# Fitting a nanobody to a PTS system IIA component

A phenylalanine sits on a loop of our target, a Glc-family PTS system IIA component from Bacillota, and three hydrophobic side chains of the starting nanobody gather around it. All structures and binding outcomes here are computed estimates, and none has been measured.

Target: MGIFKKKIEINCPIEGKVSPLEYCPDEVFSKGMTGEGVVIFPTGNIVYAPYDCKVEFIFESKHAIALKGSGIECLIHVGLDTNVLKGNGFKVFVEAGENVKQGDKLIEFDIMVLKKHHCIDATPFVFTNLNRRDITVDQYGMVDANIPFITIERK

Starting nanobody: EVQLLESGGGLVQPGGSLRLSCAASGFTGVTLRMSWVRQAPGKGPEWVSAINGLTGSTDYADSVKGRFTISRDNSKNTLYLQMNSLRAEDTAVYYCAKVNVEGDKLKYYRGQGTLVTVSS

Predicted complex (target, then binder):
């Protein structure tokens, strides 16, 4: 049995209103099927790396990104059903396989493009390899990007 | 038709071993993750282990680390969970789950589950 890891601080990846994940209007996320986490209703337009990690996968339409680092896997999915935009309104600054530092810019998105095409802007931020007891959400409500708001402690 | 079919569950004594299998069929697209999730009586779902669909790297909940091993045989489209040193608290229905990207849309699938009972 190995040594358990220290606590890891996770920064808010997008400026916005952080709400419990069950408030996400998509049951795959709100029921925890992809993992535990939060839903963010963005007021900013840039997704930043929430911790030091590697980019595992970028969706072809650039609306979602999977990250892994420090034994933590997560998914950030900008808006709901935003794959239908086929990349319109999204710009990616990284490539799959790239190592990034906490605070690095990952994706820029245009919220007005989402609204024009009637996409819901609810943005799940979920940890795909953690249980609820491993995750403490330190701050709900309005949170600036790059502010620590989640603490991970593997139990 | 897509299908995840778990097998290998049963009754086992504490300290015993079981190997679970999950046969996947009919899927298209890119697999991001395959995992084992369990649900004990009266409790919510608990993630147990996962294998990254892109890299093959594995991870485990701390409660099973060192006792359980996840593996995958791509030639058979089958996910395995080798469970050793079983304890009463491992009693649960074990579900195979898969996260796919199909047509650039995220899809989640879960099988029907297989019951594992650890009892003297």
């Amino acid at each position: 049995m190995g040594i358990f890891k220290k606590k890891i601080e996770i920064n808010c990846p997008i400026e916005g209103k952080v709400s419990p994940l069950e408030y996400c209007p998509d049951e795959v996320f709100s029921k925890g099927m992809t993992g535990e986490g939060v839903v963010i209703f963005p007021t900013g337009n840039i997704v930043y790396a929430p911790y030091d990690c590697k980019v595992e996968f970028i969706f072809e339409s650039k609306h979602a990104i999977a990250l892994k680092g420090s034994g933590i896997e997560c998914l950030i999915h900008v808006g709901l059903d935003t794959n239908v935009l086929k990349g319109n309104g999204f710009k990616v600054f990284v490539e799959a396989g790239e190592n990034v530092k906490q605070g690095d810019k990952l994706i820029e998105f245009d919220i007005m493009v989402l609204k024009k095409h009637h996409c819901i802007d609810a943005t799940p931020f979920v940890f795909t390899n953690l249980n609820r007891r491993d995750i403490t959400v330190d701050q709900y409500g309005m949170v600036d990007a790059n502010i620590p708001f989640i603490t991970i402690e593997r139990k | 038709e897509v299908q995840l079919l778990e097998s290998g569950g049963g009754l086992v004594q504490p300290g015993g071993s079981l190997r679970l299998s999950c046969a996947a069929s009919g899927f298209t697209g890119v697999t991001l993750r395959m995992s084992w999730v369990r649900q004990a009586p009266g409790k919510g779902p608990e993630w147990v282990s996962a294998i990254n669909g892109l890299t093959g790297s594995t991870d485990y909940a701390d409660s099973v680390k060192g006792r359980f091993t996840i593996s995958r045989d791509n030639s058979k489209n089958t996910l395995y969970l080798q469970m050793n040193s079983l304890r009463a608290e491992d009693t649960a229905v074990y579900y195979c789950a898969k996260v796919n990207v199909e047509g650039d849309k995220l899809k989640y699938y879960r099988g029907q589950g297989t019951l594992v009972t650890v009892s003297s």

Numbering runs sequentially along each chain, without an antibody scheme. That phenylalanine is target Phe59, met by binder Leu32 from the first binding loop, CDR1, and Val101 and Leu106 from CDR3. CDR2 faces target Glu56, Phe57 and Lys68. In each trial, a script makes substitutions in the best design so far.

## Trial 1: Asp104→Trp

Asp104→Trp makes predicted binding much weaker. This CDR3 aspartate hydrogen-bonds to the backbone of target Glu60 and Ser61, and to the Ser61 side chain. Tryptophan trades those bonds for contacts with target Asn83 and Lys86, and binder Lys105 loses its salt bridge to target Asp81. Bulk seems a poor replacement for that polar fit.

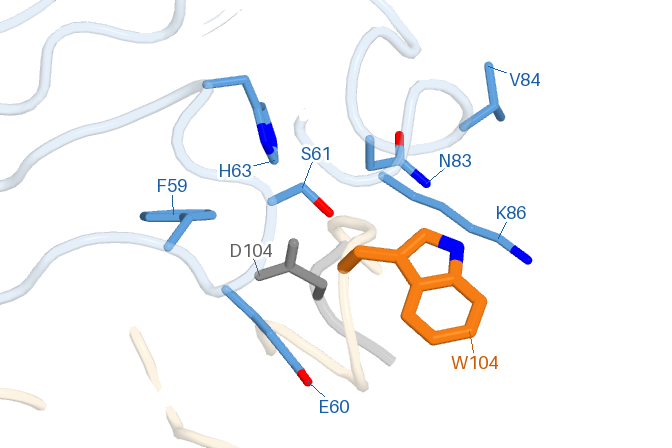
Asp104→Trp, with the old side chain gray, the new one orange, and target residues including Glu60, Ser61 and Asn83 blue. Only one of the repeated predictions is pictured each time, with dashes for its possible hydrogen bonds; some don't hold up in repeat predictions, and the text doesn't count them.

## Trial 2: Leu54→Gln + Thr55→Asn

Following Leu54→Gln + Thr55→Asn, the modelled complex is far less stable. In CDR2, Leu54 rests on target Phe57 while Thr55 grazes target Glu56. Losing a hydrophobic contact may matter, but the variant cannot be placed reliably, so the cause stays open.

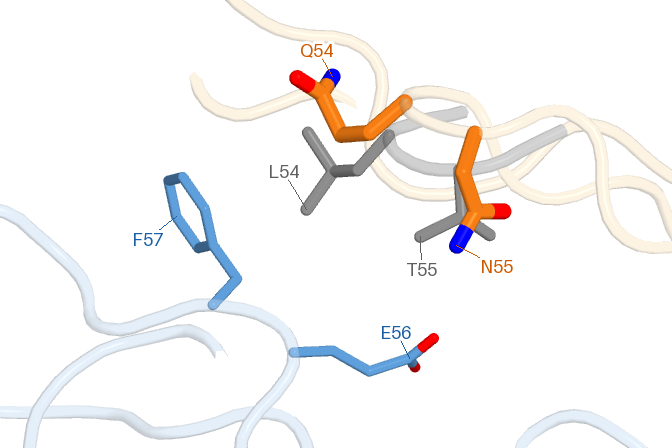
Leu54→Gln + Thr55→Asn, overlaid on the earlier pose beside target Glu56 and Phe57.

## Trial 3: Thr58→Ile + Gly103→Tyr + Lys105→Arg

Thr58→Ile + Gly103→Tyr + Lys105→Arg is predicted to give a better binder than the start. Before and after, CDR2 position 58 has no lasting target contact and CDR3 position 103 only brushes target Asn83. Arg105 lies against Asn83 as the lysine does, but here lacks the salt bridge to target Asp81. These contacts don't explain the gain. All three substitutions carry forward.

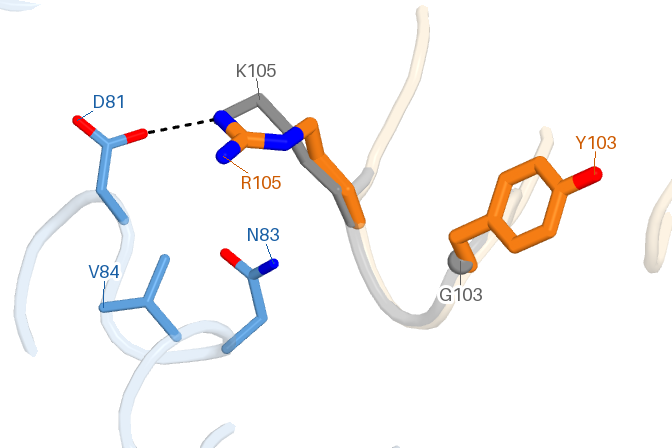
Gly103→Tyr and Lys105→Arg near target Asp81, Asn83 and Val84.

## Trial 4: Thr55→Leu + Leu106→Ile

Set against the best design so far, Thr55→Leu + Leu106→Ile shows far inferior computed binding. Leu55 reaches target Lys68, Gly71 and Glu73, while Ile106 keeps target Phe29 and Phe59 but loses Leu75. The nanobody shifts, breaking the salt bridge from its Arg33 to target Glu73. Either substitution could contribute.

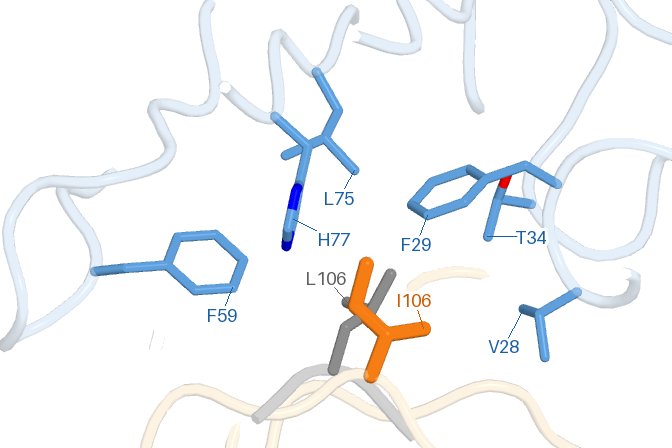
Leu106→Ile among target Phe29, Phe59 and Leu75.

## Trial 5: Val101→Ile + Asp104→Thr

Val101→Ile + Asp104→Thr greatly weakens predicted binding. Val101 sits against target Phe57 and Phe59, and Asp104 holds the adjoining loop. No dependable pose emerges to show what the new side chains do.

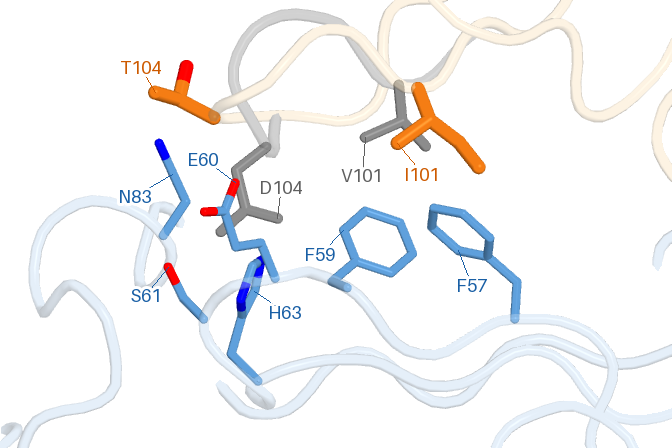
Val101→Ile + Asp104→Thr, overlaid on the earlier pose near target Phe57, Phe59 and Ser61.

## Trial 6: Thr55→Leu

With Thr55→Leu alone, the complex is expected to be much less stable. Leucine again swaps a glancing touch on target Glu56 for contacts with Lys68, Gly71 and Glu73, and the nanobody moves. Binder Arg33 loses its Glu73 salt bridge and its packing against target Thr128, and framework Trp47 comes off target Asn129. The local gain apparently costs more elsewhere.

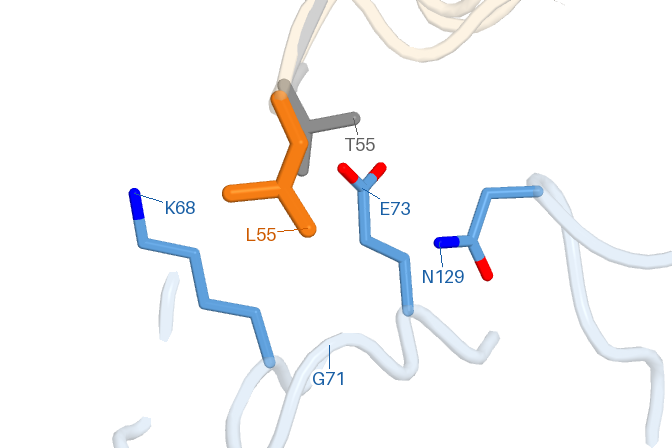
Thr55→Leu near target Lys68, Gly71 and Glu73, with the old binder overlaid on the new pose.

## Trial 7: Ser57→Tyr

Ser57→Tyr is predicted to leave the nanobody a far poorer binder. The small CDR2 serine hydrogen-bonds to target Lys68, whereas tyrosine only leans on it. The ring probably carries the hydroxyl too far out to keep that bond.

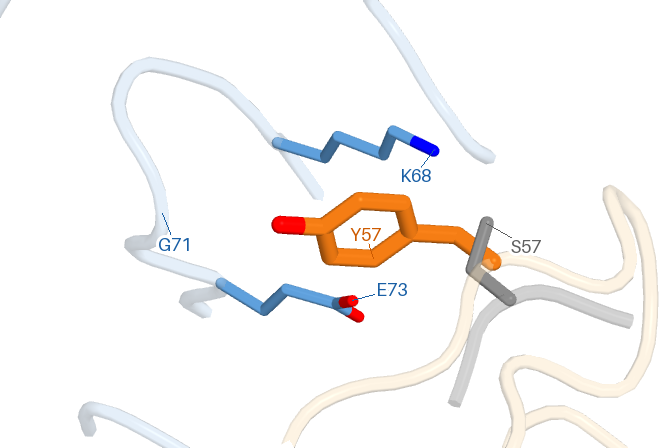
Ser57→Tyr beside target Lys68, Gly71 and Glu73.

## Trial 8: Leu32→Phe + Arg33→His + Ser57→Leu

The Leu32→Phe + Arg33→His + Ser57→Leu variant falls far below the best design so far in modelled binding. Position 32 leaves target Phe57 for Ala66, Leu75 and Thr128. The shorter, mostly neutral His33 drops the salt bridge to target Glu73, and Leu57 has no hydroxyl for target Lys68. The whole pose moves, and no single substitution can be blamed.

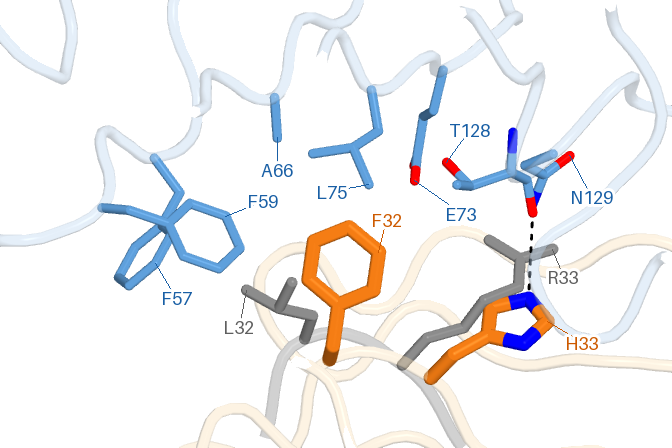
Leu32→Phe and Arg33→His near target Phe57, Glu73, Leu75 and Thr128.

## Trial 9: Asp104→Thr

Asp104→Thr makes computed binding much weaker, even with Val101 intact, and yields no trustworthy pose. Threonine is small and polar, but its single hydroxyl probably cannot replace a carboxylate's several hydrogen bonds to target Glu60 and Ser61.

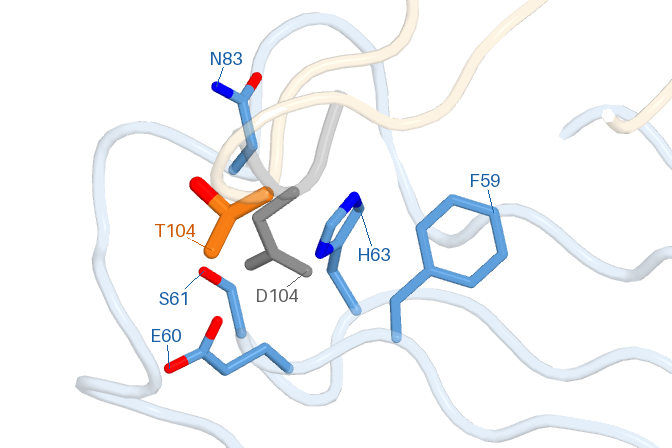
Asp104→Thr beside target Glu60, Ser61 and His63.

## Trial 10: Asp104→Arg

After Asp104→Arg, the predicted complex is far less stable. Asp104 lies near the negative charge of target Glu60, so a positive residue looks attractive on paper. Yet the variant finds no convincing placement, suggesting that aspartate's hydrogen bonds outweigh the repulsion.

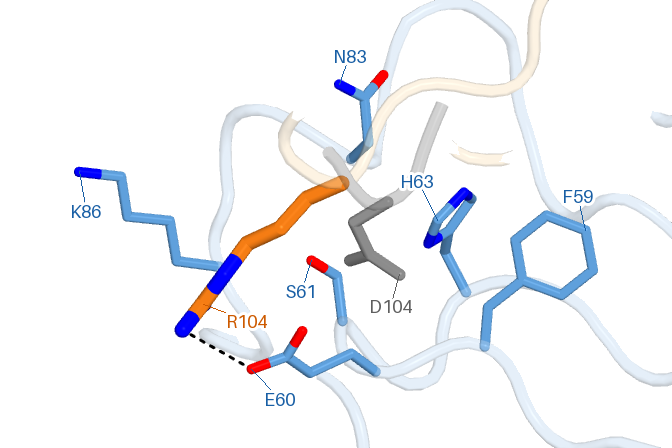
Asp104→Arg near target Glu60, Ser61 and Lys86.

## Trial 11: Leu54→Ile + Val99→Leu

Against the best design so far, Leu54→Ile + Val99→Leu is predicted to make a better binder. Ile54 touches target Glu56 and Phe57 more lightly than leucine does. In CDR3, Leu99 just reaches target Thr34 and Thr128, where valine has no steady contact. Binder Arg33 also loses its salt bridge to target Glu73, so the contacts offer no clear explanation. Both substitutions are kept.

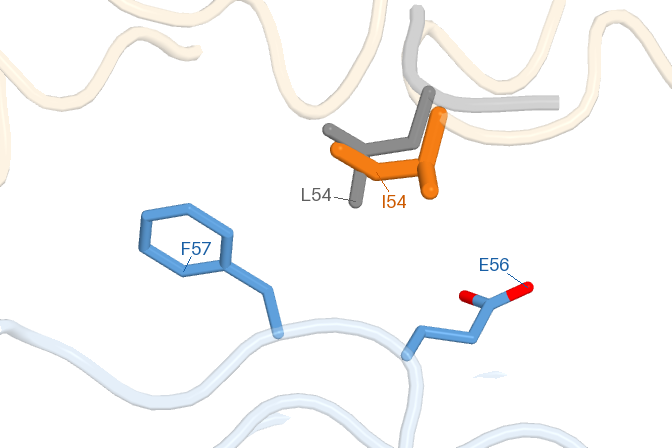
Leu54→Ile beside target Glu56 and Phe57.

## Trial 12: Asp104→Tyr

Compared with this updated design, the Asp104→Tyr variant has far inferior predicted binding. Tyrosine rests against target Glu60 but makes none of aspartate's hydrogen bonds. As with tryptophan, aromatic packing seems unable to make up for them.

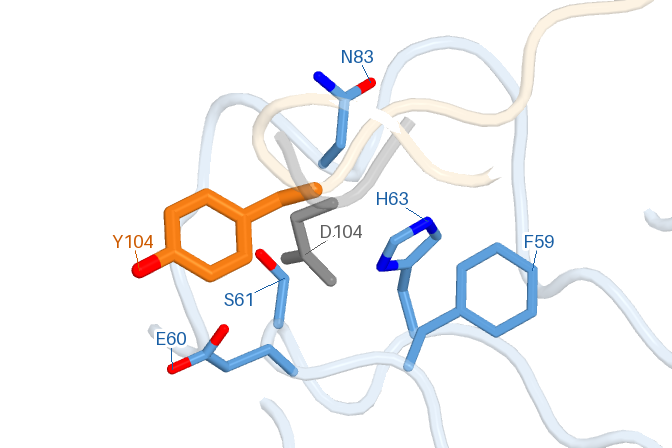
Asp104→Tyr near target Phe59, Glu60 and Ser61.

## Trial 13: Thr55→Leu

Thr55→Leu makes predicted binding stronger, and it carries forward. Leucine turns threonine's faint contacts with target Glu56 and Lys68 into firm packing, plausibly against their carbon stems. Binder Arg33 gains salt bridges to target Glu56 and Glu73 while giving up a hydrogen bond to the Thr128 backbone.

The same substitution fares badly in trial 6, and the two backgrounds differ only by Ile54 and Leu99. One or both apparently let Leu55 settle without displacing the nanobody.

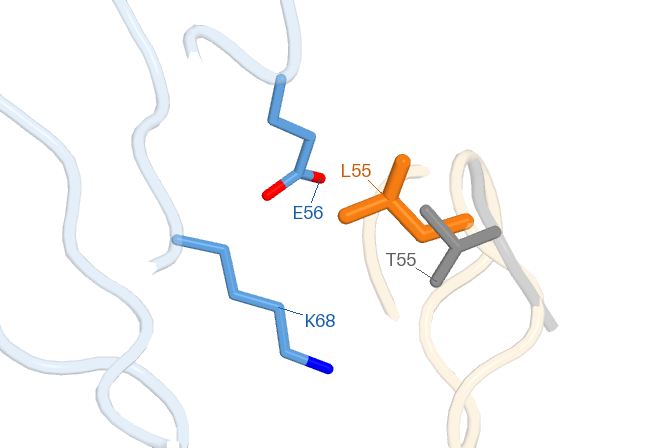
Thr55→Leu beside target Glu56 and Lys68.

## Trial 14: Asn52→Lys + Asp104→Tyr

Following Asn52→Lys + Asp104→Tyr, the modelled complex is much less stable. Asn52 in CDR2 hydrogen-bonds to target Glu56 and Glu73, so two polar anchors are replaced at once, and the resulting pose is uncertain. Since Tyr104 is already damaging alone, the lysine's own effect is unknown.

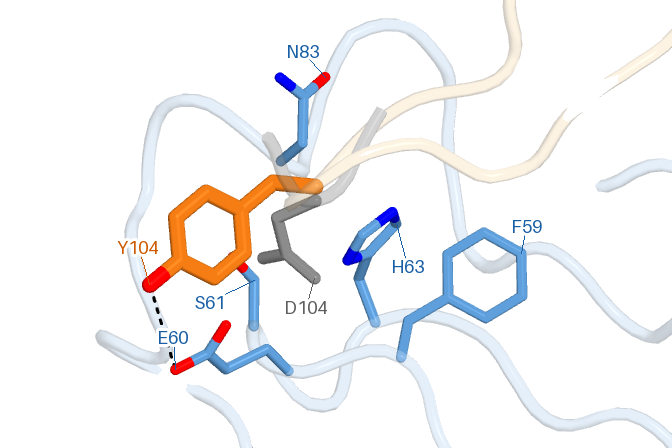
Asp104→Tyr beside target Glu60, Ser61 and Asn83.

## Trial 15: Ile54→Leu + Leu55→Thr + Asp104→Gly

Ile54→Leu + Leu55→Thr + Asp104→Gly is expected to leave a far poorer binder. The CDR2 reversions restore packing on target Phe57 but surrender it on Lys68. Glycine, with no side chain, merely skims the target's Glu60 loop. Its missing hydrogen bonds probably hurt, though the reversions may too.

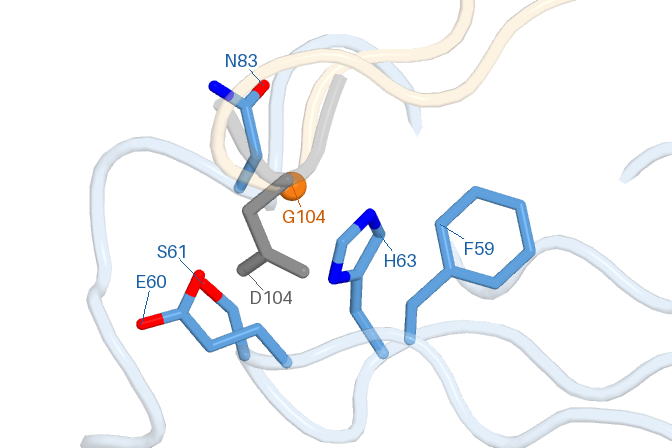
Asp104→Gly near target Phe59, Glu60, Ser61 and His63.

## Trial 16: Val101→Trp

Next to the best design so far, Val101→Trp is far inferior in computed binding. Tryptophan keeps valine's contacts with target Phe57 and Phe59 and adds Glu60. However, binder Val30 comes off Phe57, and binder Arg33 loses its salt bridge to target Glu56. The large ring may be nudging CDR1 out of place.

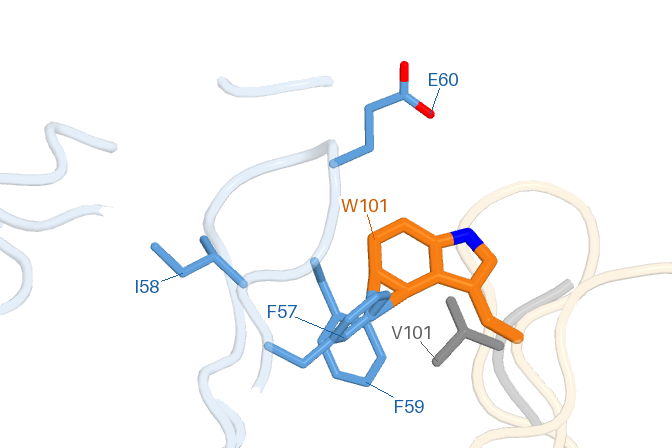
Val101→Trp beside target Phe57, Phe59 and Glu60.

## What this target wants from a binder

The best design overall comes from trial 13 and carries Leu54→Ile + Thr55→Leu + Thr58→Ile + Val99→Leu + Gly103→Tyr + Lys105→Arg. It is predicted to bind far better than the start, with a confidently modelled interface.

Final nanobody: EVQLLESGGGLVQPGGSLRLSCAASGFTGVTLRMSWVRQAPGKGPEWVSAINGILGSIDYADSVKGRFTISRDNSKNTLYLQMNSLRAEDTAVYYCAKLNVEYDRLKYYRGQGTLVTVSS

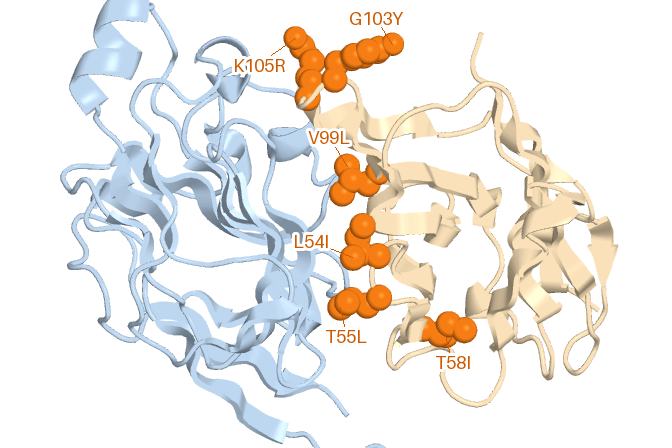
The whole final complex, with the target pale blue, the binder pale orange, and side chains that differ from the start as orange spheres.

Most clearly, the predictions favor aspartate at binder position 104, hydrogen-bonded to target Glu60 and Ser61. On the hydrophobic patch, they favor modest aliphatic side chains: binder Val30, Leu32 and Val101 against target Phe57, Val101 also against Phe59, and binder Leu106 against target Phe29, Phe59 and Leu75.

The target's charged Glu56, Lys68 and Glu73 take mostly polar partners. Binder Arg33 and Asn52 engage both glutamates, and Ser57 bonds to the lysine. Leucine at binder position 55 helps here, but only in the design carrying Ile54 and Leu99. Elsewhere, binder Arg105 pairs with target Asp81 in the final model, and framework Trp47 holds target Asn129 and Asn131, though neither is tested alone.

The predictions argue against replacing Asp104, putting large aromatic rings at binder positions 57 or 101, and accepting extra local packing that pulls Arg33 and Trp47 from their partners.